# A nanobody against an HPr family phosphocarrier protein

The surface this nanobody covers on its target, an HPr family phosphocarrier protein from Sellimonas, has three parts: an N-terminal strand, a helical face that mixes hydrophobic and polar side chains, and a loop near the C-terminus rich in lysine, serine and glutamate. Every structure described here, and every gain, loss or lack of change, is a computational estimate rather than a measurement.

Target sequence: MIQLAVRFRQNEDVPKFVDIVEKLPYHADLTSGKRVVDAKSLLGVFALSKASRLKLSIYANYTDIDPSHLNCLAEFSGKKSESDRQEIA

Starting nanobody: DVQLVESGGGLVQAGGSLGLSCAASGTIGKRNVFGWYRQAPGKQREMVATSPNPDRTKYADSAKGRFTISRDNAKNTVYLQMNSLKPEDTAVYYCNYQHLTSNNILIFYWGQGTQVTVSS

The two are predicted to dock like this:
């Protein structure tokens, strides 16, 4: 299982996130504490999108997933450090 | 935290060669992937090559046979050797690092990019 801290900065981030996760051939959940939704469900993710401490869980081994597909999720990373997200020209 | 610094970009004539390097500083995780990505004007960023540790490298179809990714784990540096360059290879090239922590949390880092320009 792989986990990613998630932050949605704009409402437009939610459909982009769901579109990427839908293409993964693995089950994935978005959680906030005890609340759990299917990360492939647009309605479910929107319902949880304003919550704190969002976490994506992908039920696969890291070595089985194409690293370039995981990179599509990097823009939704919830890390606080400025150096985690460089502005892309 | 990890910082990535790319170097080696520049102007080269079609058919030429160029070597890029990306030095990573900070704490490097055991389960990690270095990669090279590029973004041409008006296009989306695309994968060029990835080097998972310890697994096999992967190349975009446009890079196969011309580009070689390699890494020096002692220096925490990843390289991209680009041969037989074409004008279509003109882009900003970005180094990427991703790793999985001991708690299975995925973390991403990007460099600021280095310009590669291939003239005809």
């Amino acid at each position: 299982m792989i986990q990613l801290a998630v932050r949605f900065r704009q409402n437009e981030d939610v459909p982009k996130f769901v579109d990427i996760v839908e293409k993964l051939p693995y089950h994935a959940d978005l959680t906030s504490g005890k609340r759990v939704v299917d990360a492939k469900s647009l309605l479910g993710v929107f319902a949880l999108s304003k919550a704190s401490r969002l976490k994506l869980s992908i039920y696969a081994n890291y070595t089985d997933i194409d690293p370039s597909h995981l990179n599509c999720l990097a823009e939704f990373s919830g890390k606080k450090s400025e150096s985690d997200r460089q502005e892309i020209a | 935290d990890v910082q990535l610094v790319e170097s080696g970009g520049g102007l080269v004539q079609a058919g030429g060669s160029l070597g890029l390097s990306c030095a990573a500083s900070g704490t490097i995780g055991k389960r990690n992937v270095f990669g090279w990505y590029r973004q041409a004007p008006g296009k989306q960023r695309e994968m060029v090559a990835t080097s998972p540790n310890p697994d096999r490298t992967k190349y975009a179809d446009s890079a196969k046979g011309r580009f070689t990714i390699s890494r020096d784990n002692a220096k925490n540096t990843v390289y991209l050797q680009m041969n037989s360059l074409k004008p279509e290879d003109t882009a900003v090239y970005y180094c990427n690092y991703q790793h999985l922590t001991s708690n299975n949390i995925l973390i991403f880092y990007w460099g600021q990019g280095t310009q590669v320009t291939v003239s005809s």

Residues are numbered sequentially along each chain, without an antibody numbering scheme. Each variant is made from, and compared with, the baseline, meaning the best design up to that point.

## CDR3 around target N71

The mutation F108->S, in CDR3, is predicted to be strongly deleterious. In the starting design, the phenylalanine lies against target L4, L70, N71 and A74, a largely hydrophobic patch where strand meets helix. The serine variant cannot be placed reliably on the target, probably because a small polar side chain leaves this patch uncovered.

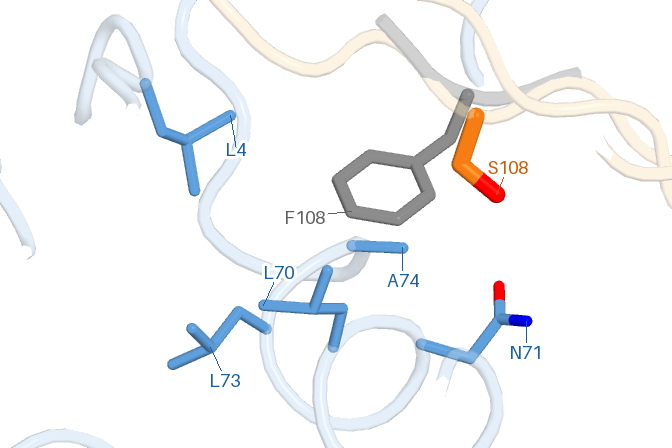
F108->S overlaid on the earlier pose near target L4, L70, N71, L73 and A74, with the old side chain gray, the new one orange and target residues blue. Only one of the repeated predictions is pictured each time, with dashes for its possible hydrogen bonds; the description keeps to bonds found in a majority of the models.

With N96->S, at the base of CDR3, the nanobody is expected to be a stronger binder. Serine preserves the hydrogen bond that asparagine makes to target N71. The pose shifts, so that binder Q98 also bonds to N71, while binder L106 loses contact with target I2. The shorter side chain may let the polar groups settle more favorably around N71. This variant becomes the baseline.

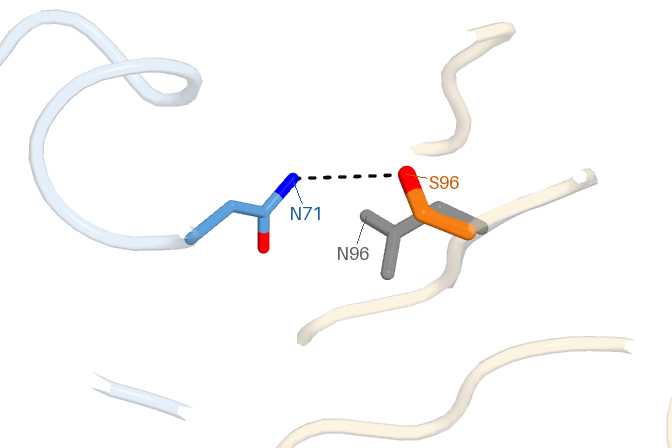
N96->S beside target N71.

## CDR3 along the C-terminal loop and the helical face

Y109->E is predicted to be neutral. The tyrosine has no persistent partner on the target, whereas glutamate forms a salt bridge with target K79. Elsewhere, binder L106 regains target I2 and binder R31 leaves target Y62. An exposed ion pair often does little more than repay the cost of shedding water, which may be the case here. The baseline keeps Y109.

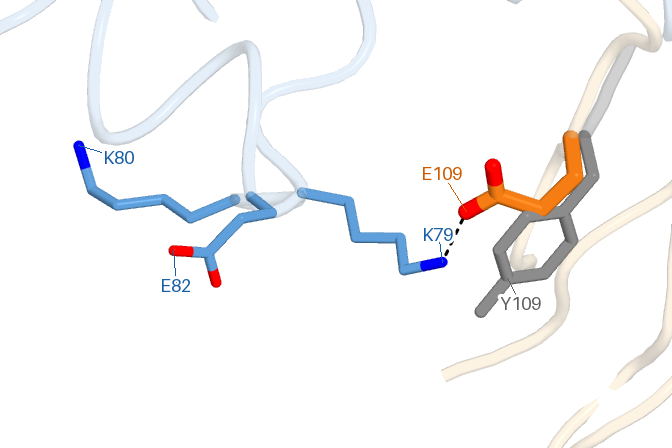
Y109->E with target K79, K80 and E82.

The Q98->E variant is expected to be a much weaker binder. The baseline glutamine rests against target Y62 and hydrogen-bonds to Y62, N71 and the backbone of P67. Glutamate has nearly the same shape, yet it yields no dependable model of the complex. It cannot donate a hydrogen bond to a backbone carbonyl, and its charge is probably costly to bury.

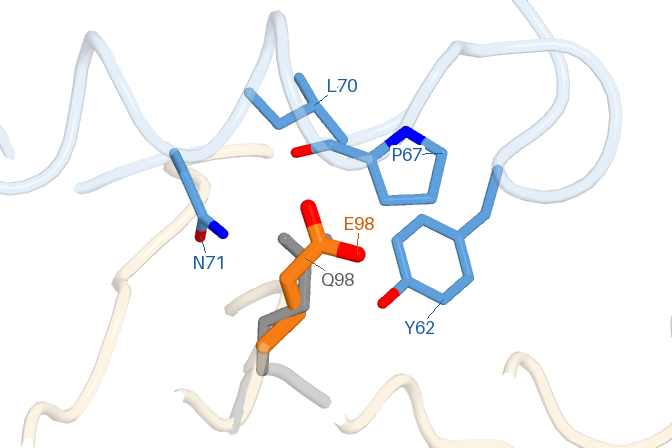
Q98->E superimposed on the earlier pose, among target Y62, P67, L70 and N71.

At the same position, Q98->M is predicted to have a neutral effect. Methionine trades the amide's hydrogen bonds for packing against target I65 and P67, and the nanobody repositions. Binder Y37 moves from target N71 to P67, which binder V33 leaves, while binder P52 reaches target T63 and the backbone of binder N53 bonds to target Y62. These exchanges appear to cancel, and Q98 stays.

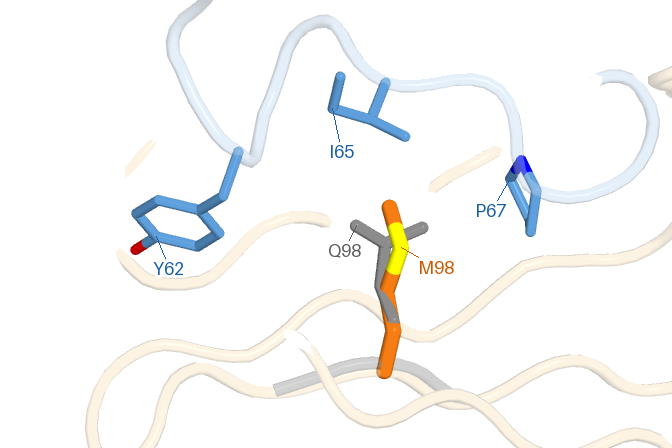
Q98->M with target Y62, I65 and P67, the old binder overlaid on the new pose.

For F108->W, the prediction is strongly deleterious. In the baseline, phenylalanine fits among target L4, L70, N71, L73 and A74; with tryptophan, no convincing binding arrangement emerges. Taken together with the serine variant, this suggests a site that needs hydrophobic cover but has little room for a larger ring system.

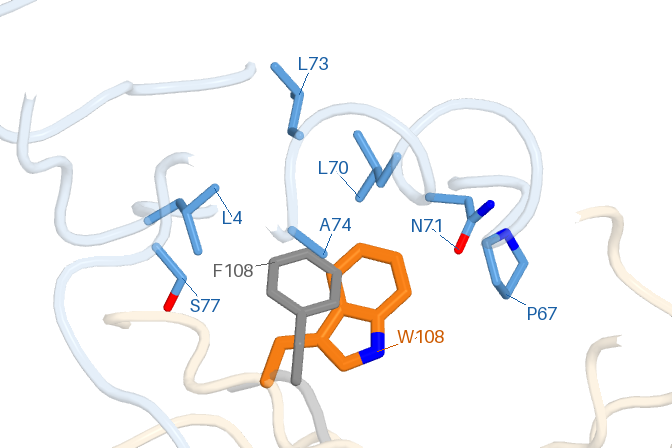
F108->W amid target L4, P67, L70, N71, L73, A74 and S77.

Next door, I107->F is predicted to be strongly beneficial. Isoleucine makes no lasting contact with the target, but phenylalanine lies along target K79, S81 and E82. The backbone of binder Q98 gains a hydrogen bond to target Y62 and binder L106 recovers target I2, although binder S96 loses its bond to target N71. Even charged residues offer methylene groups for packing, and the broad ring plausibly takes advantage of these. The baseline is now N96->S/I107->F.

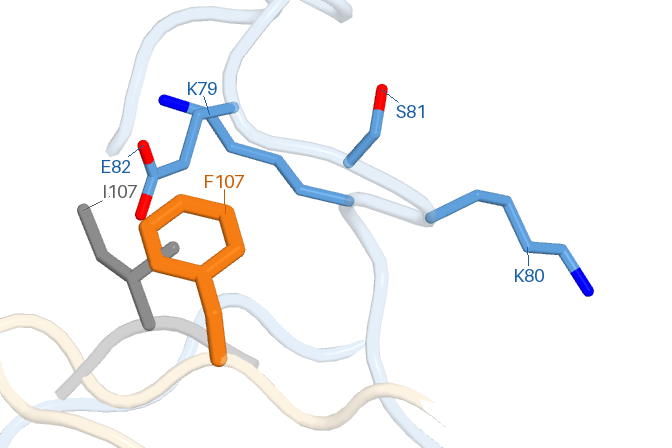
I107->F alongside target K79, K80, S81 and E82.

Changing this residue again, F107->Q, is predicted to be neutral. Glutamine keeps the contact with target K79 but gives up S81 and E82, and binder D1 forms a salt bridge with K79. An aromatic ring therefore seems dispensable: reaching K79 may be enough, or the new ion pair may compensate. F107 is carried forward.

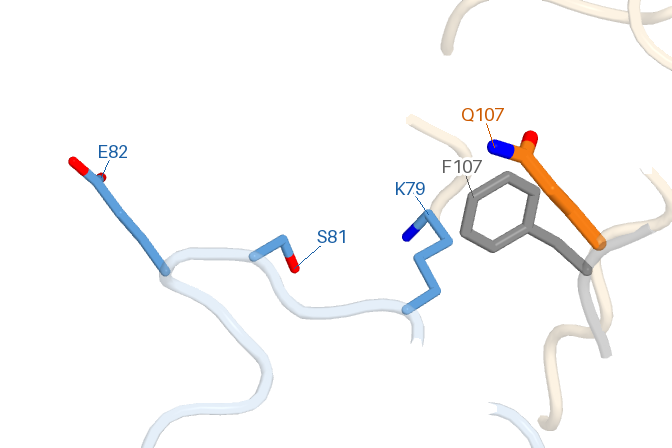
F107->Q with target K79, S81 and E82.

## CDR1 and CDR3 around target Y62 and P67

In CDR1, V33->I is expected to give a weaker binder. Valine and isoleucine both touch target Y62 and P67, so the contacts alone do not explain the decline. The extra methylene group may crowd a space that valine already fills.

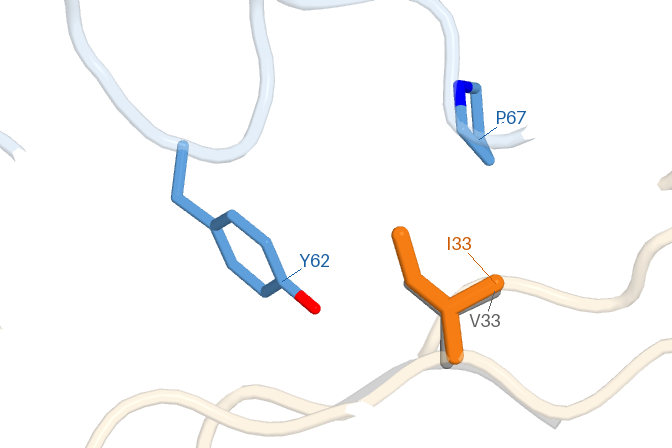
V33->I against target Y62 and P67.

The CDR3 mutation Q98->F is predicted to be highly deleterious. The ring meets target P67, L70 and N71 but cannot reproduce glutamine's side-chain hydrogen bonds to Y62 and the P67 backbone. As the pose shifts, CDR2 gains contacts with target P67 and Y62, while binder M47, L106 and F108 lose target S68, Y62 and N71, respectively. Since methionine also gives up the hydrogen bonds and is tolerated, the ring's rigid bulk is the likelier cause.

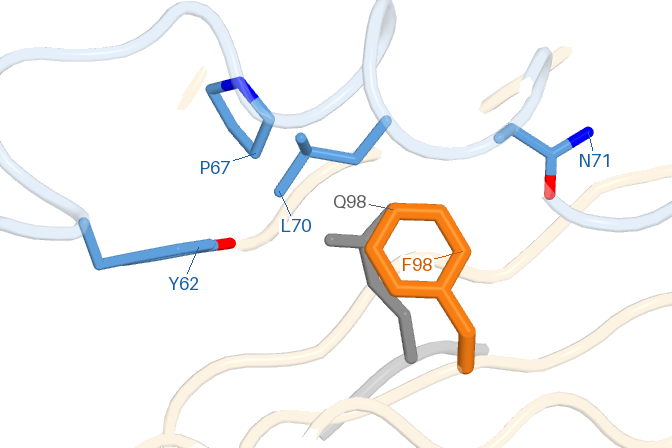
Q98->F among target Y62, P67, L70 and N71.

A much weaker binder is expected from V33->Q. Glutamine retains valine's contact with target P67 but loses Y62, and the nanobody moves. Binder Q98 forfeits its backbone hydrogen bond to target Y62 and its bond to the backbone of target P67, and binder L106 separates from target I2. A longer side chain here seems to disturb the neighboring CDR3 contacts.

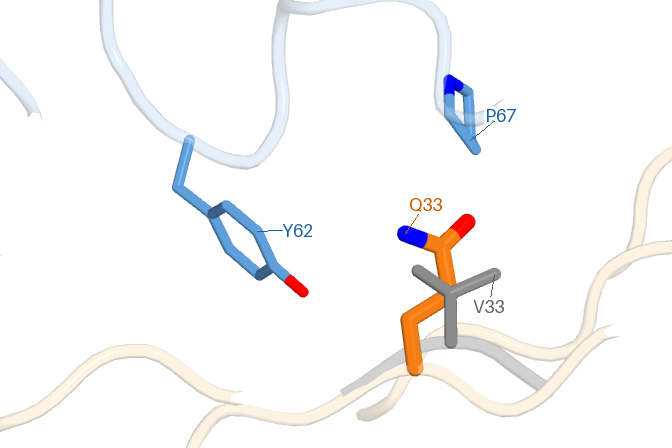
V33->Q near target Y62 and P67.

L100->W, in CDR3, is predicted to be severely deleterious. Leucine spans target I2 and Y62, linking the strand to the helical face. The tryptophan variant has no trustworthy placement on the target, which suggests that the large, flat indole does not fit between them.

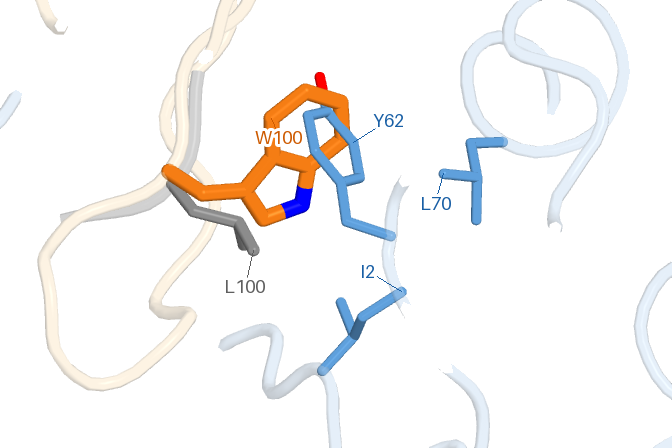
L100->W overlaid on the earlier pose, with target I2, Y62 and L70.

The V33->T variant is expected to be a much stronger binder. Like valine, threonine sits against target P67, but in place of simple packing on target Y62 it hydrogen-bonds to that residue through both side chain and backbone. Binder P52 and Q98 also come to rest on P67, while Q98's backbone bond and binder L106's contact with Y62 are lost. Threonine swaps a methyl for a hydroxyl, so it probably satisfies the tyrosine without the added bulk of isoleucine or glutamine. The mutation joins the baseline.

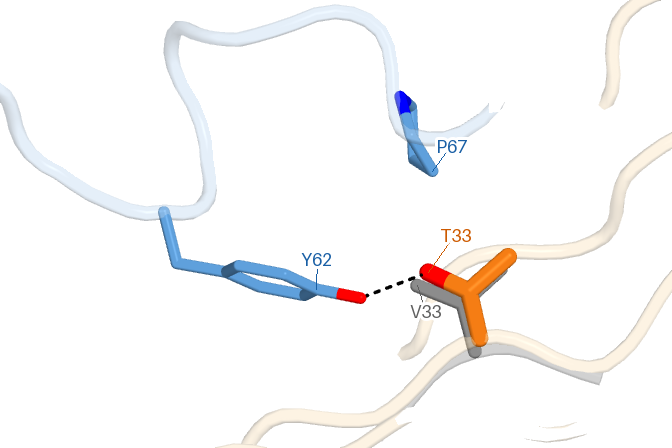
V33->T beside target Y62 and P67.

## The flanks of the interface

Y109->K, in CDR3, is predicted to be strongly deleterious. In this baseline the tyrosine only grazes target K80, S81 and E82, yet with lysine the complex can no longer be modelled with confidence. Such light contacts do not account for so large an effect. Repulsion from target K79 and K80 is one possibility, consistent with the earlier tolerance of glutamate.

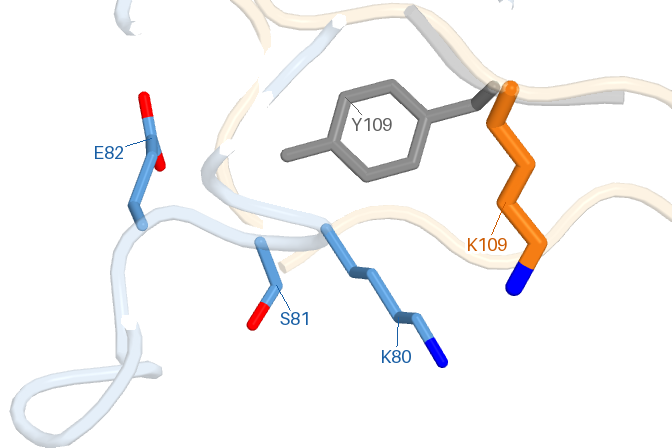
Y109->K superimposed on the earlier pose, near target K80, S81 and E82.

In CDR2, a neutral result is predicted for P54->Y. Proline touches target T63, and tyrosine extends that contact to Y62, which binder L106 also regains. However, binder P52 leaves target P67, and the salt bridge between binder K58 and target D66 breaks. Binder D1 also ceases to sit near the like charge of target E82. Gains and losses apparently balance, and P54 remains.

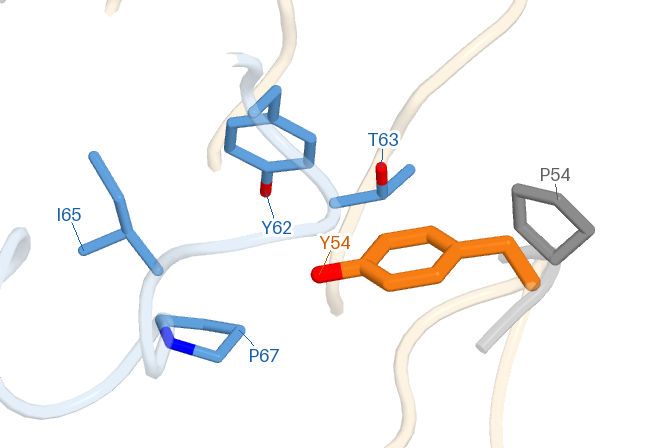
P54->Y with target Y62, T63, I65 and P67.

## CDR3 at the N-terminal strand

With N104->R, the nanobody is expected to be a far weaker binder. The asparagine lies against target M1, and its backbone hydrogen-bonds to the backbone of target Q3. Arginine leaves the binding mode unresolved. Any of these residues could in principle make the backbone bond, so the side chain may matter through its fit beside M1 or its influence on the shape of CDR3.

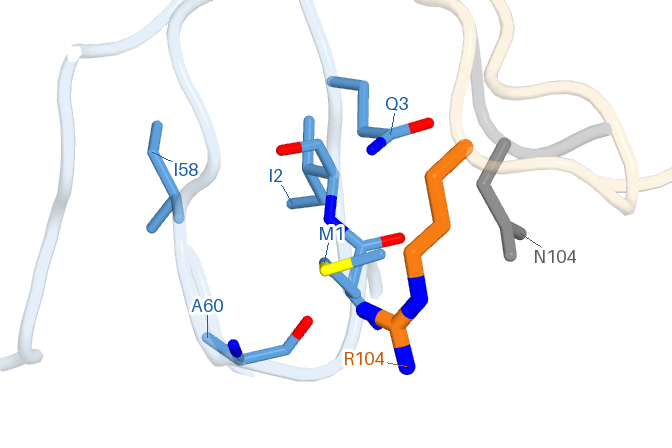
N104->R overlaid on the earlier pose, with target M1, I2, Q3, I58 and A60.

N104->V is also predicted to be highly deleterious. No reliable complex preserves the pairing with target M1 and Q3. Valine is small and uncharged, so length and charge cannot explain both results at this position. Asparagine readily adopts turn conformations that most residues disfavor, and it may hold the loop in register with the target strand.

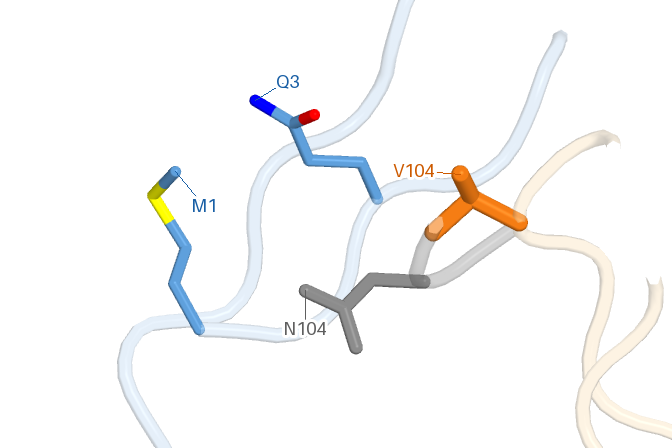
N104->V next to target M1 and Q3.

The mutation L100->Y is expected to produce a much weaker binder. Where leucine nestles against target I2 and Y62, tyrosine gives no well-defined complex. As with tryptophan, the likely problem is a long, rigid aromatic group in a space suited to a compact aliphatic one.

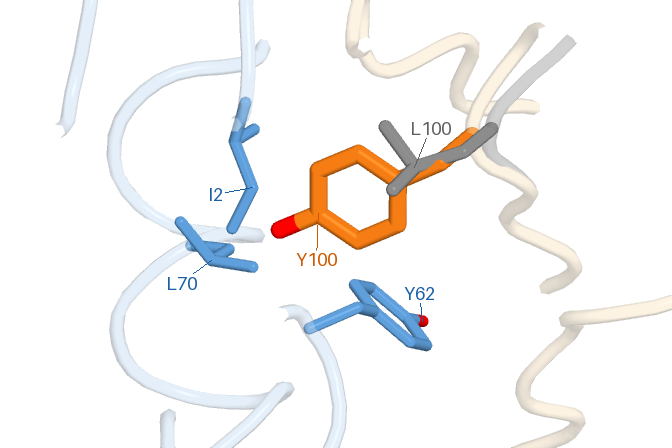
L100->Y superimposed on the earlier pose, near target I2, Y62 and L70.

## The interface as a whole

The best design is N96->S/I107->F/V33->T. It is expected to be a much stronger binder than the starting nanobody, and its interface is predicted with confidence.

Final nanobody: DVQLVESGGGLVQAGGSLGLSCAASGTIGKRNTFGWYRQAPGKQREMVATSPNPDRTKYADSAKGRFTISRDNAKNTVYLQMNSLKPEDTAVYYCSYQHLTSNNILFFYWGQGTQVTVSS

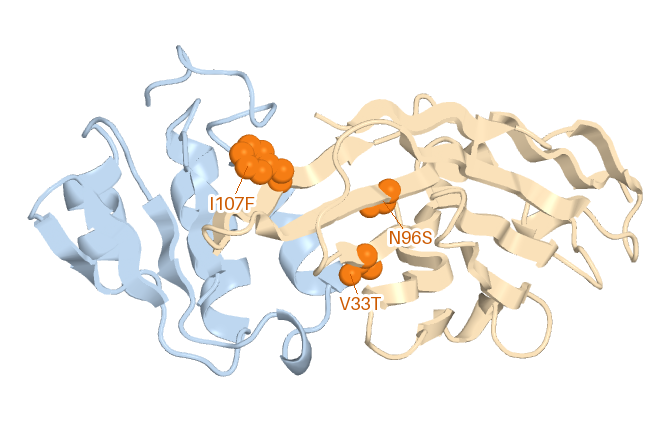
The final complex, with the target pale blue, the binder pale orange and the mutated side chains T33, S96 and F107 as orange spheres.

On this target, the predictions favor closely sized hydrophobic side chains where strand meets helix. Binder F108 covers target L4, L70, L73 and A74, and binder L100 spans target I2 and Y62. Beside them, binder N104 and L106 pair with the backbone of target Q3, with asparagine preferred to either alternative tried at 104.

Around target Y62 and P67, the preference is for a compact hydrogen-bonding residue at binder position 33, best supplied by threonine, and a flexible, uncharged one at 98, either glutamine or methionine. Serine is favored over asparagine at 96, although its bond to target N71 does not persist in the final model. At 107, phenylalanine and glutamine both reach target K79 and fare about equally.

The predictions argue against added bulk at binder positions 33, 100 and 108, a small polar residue at 108, a carboxylate or aromatic ring at 98, and lysine at 109. Extra contacts on the flanks, such as those of E109 or Y54, come with losses elsewhere and bring no predicted advantage.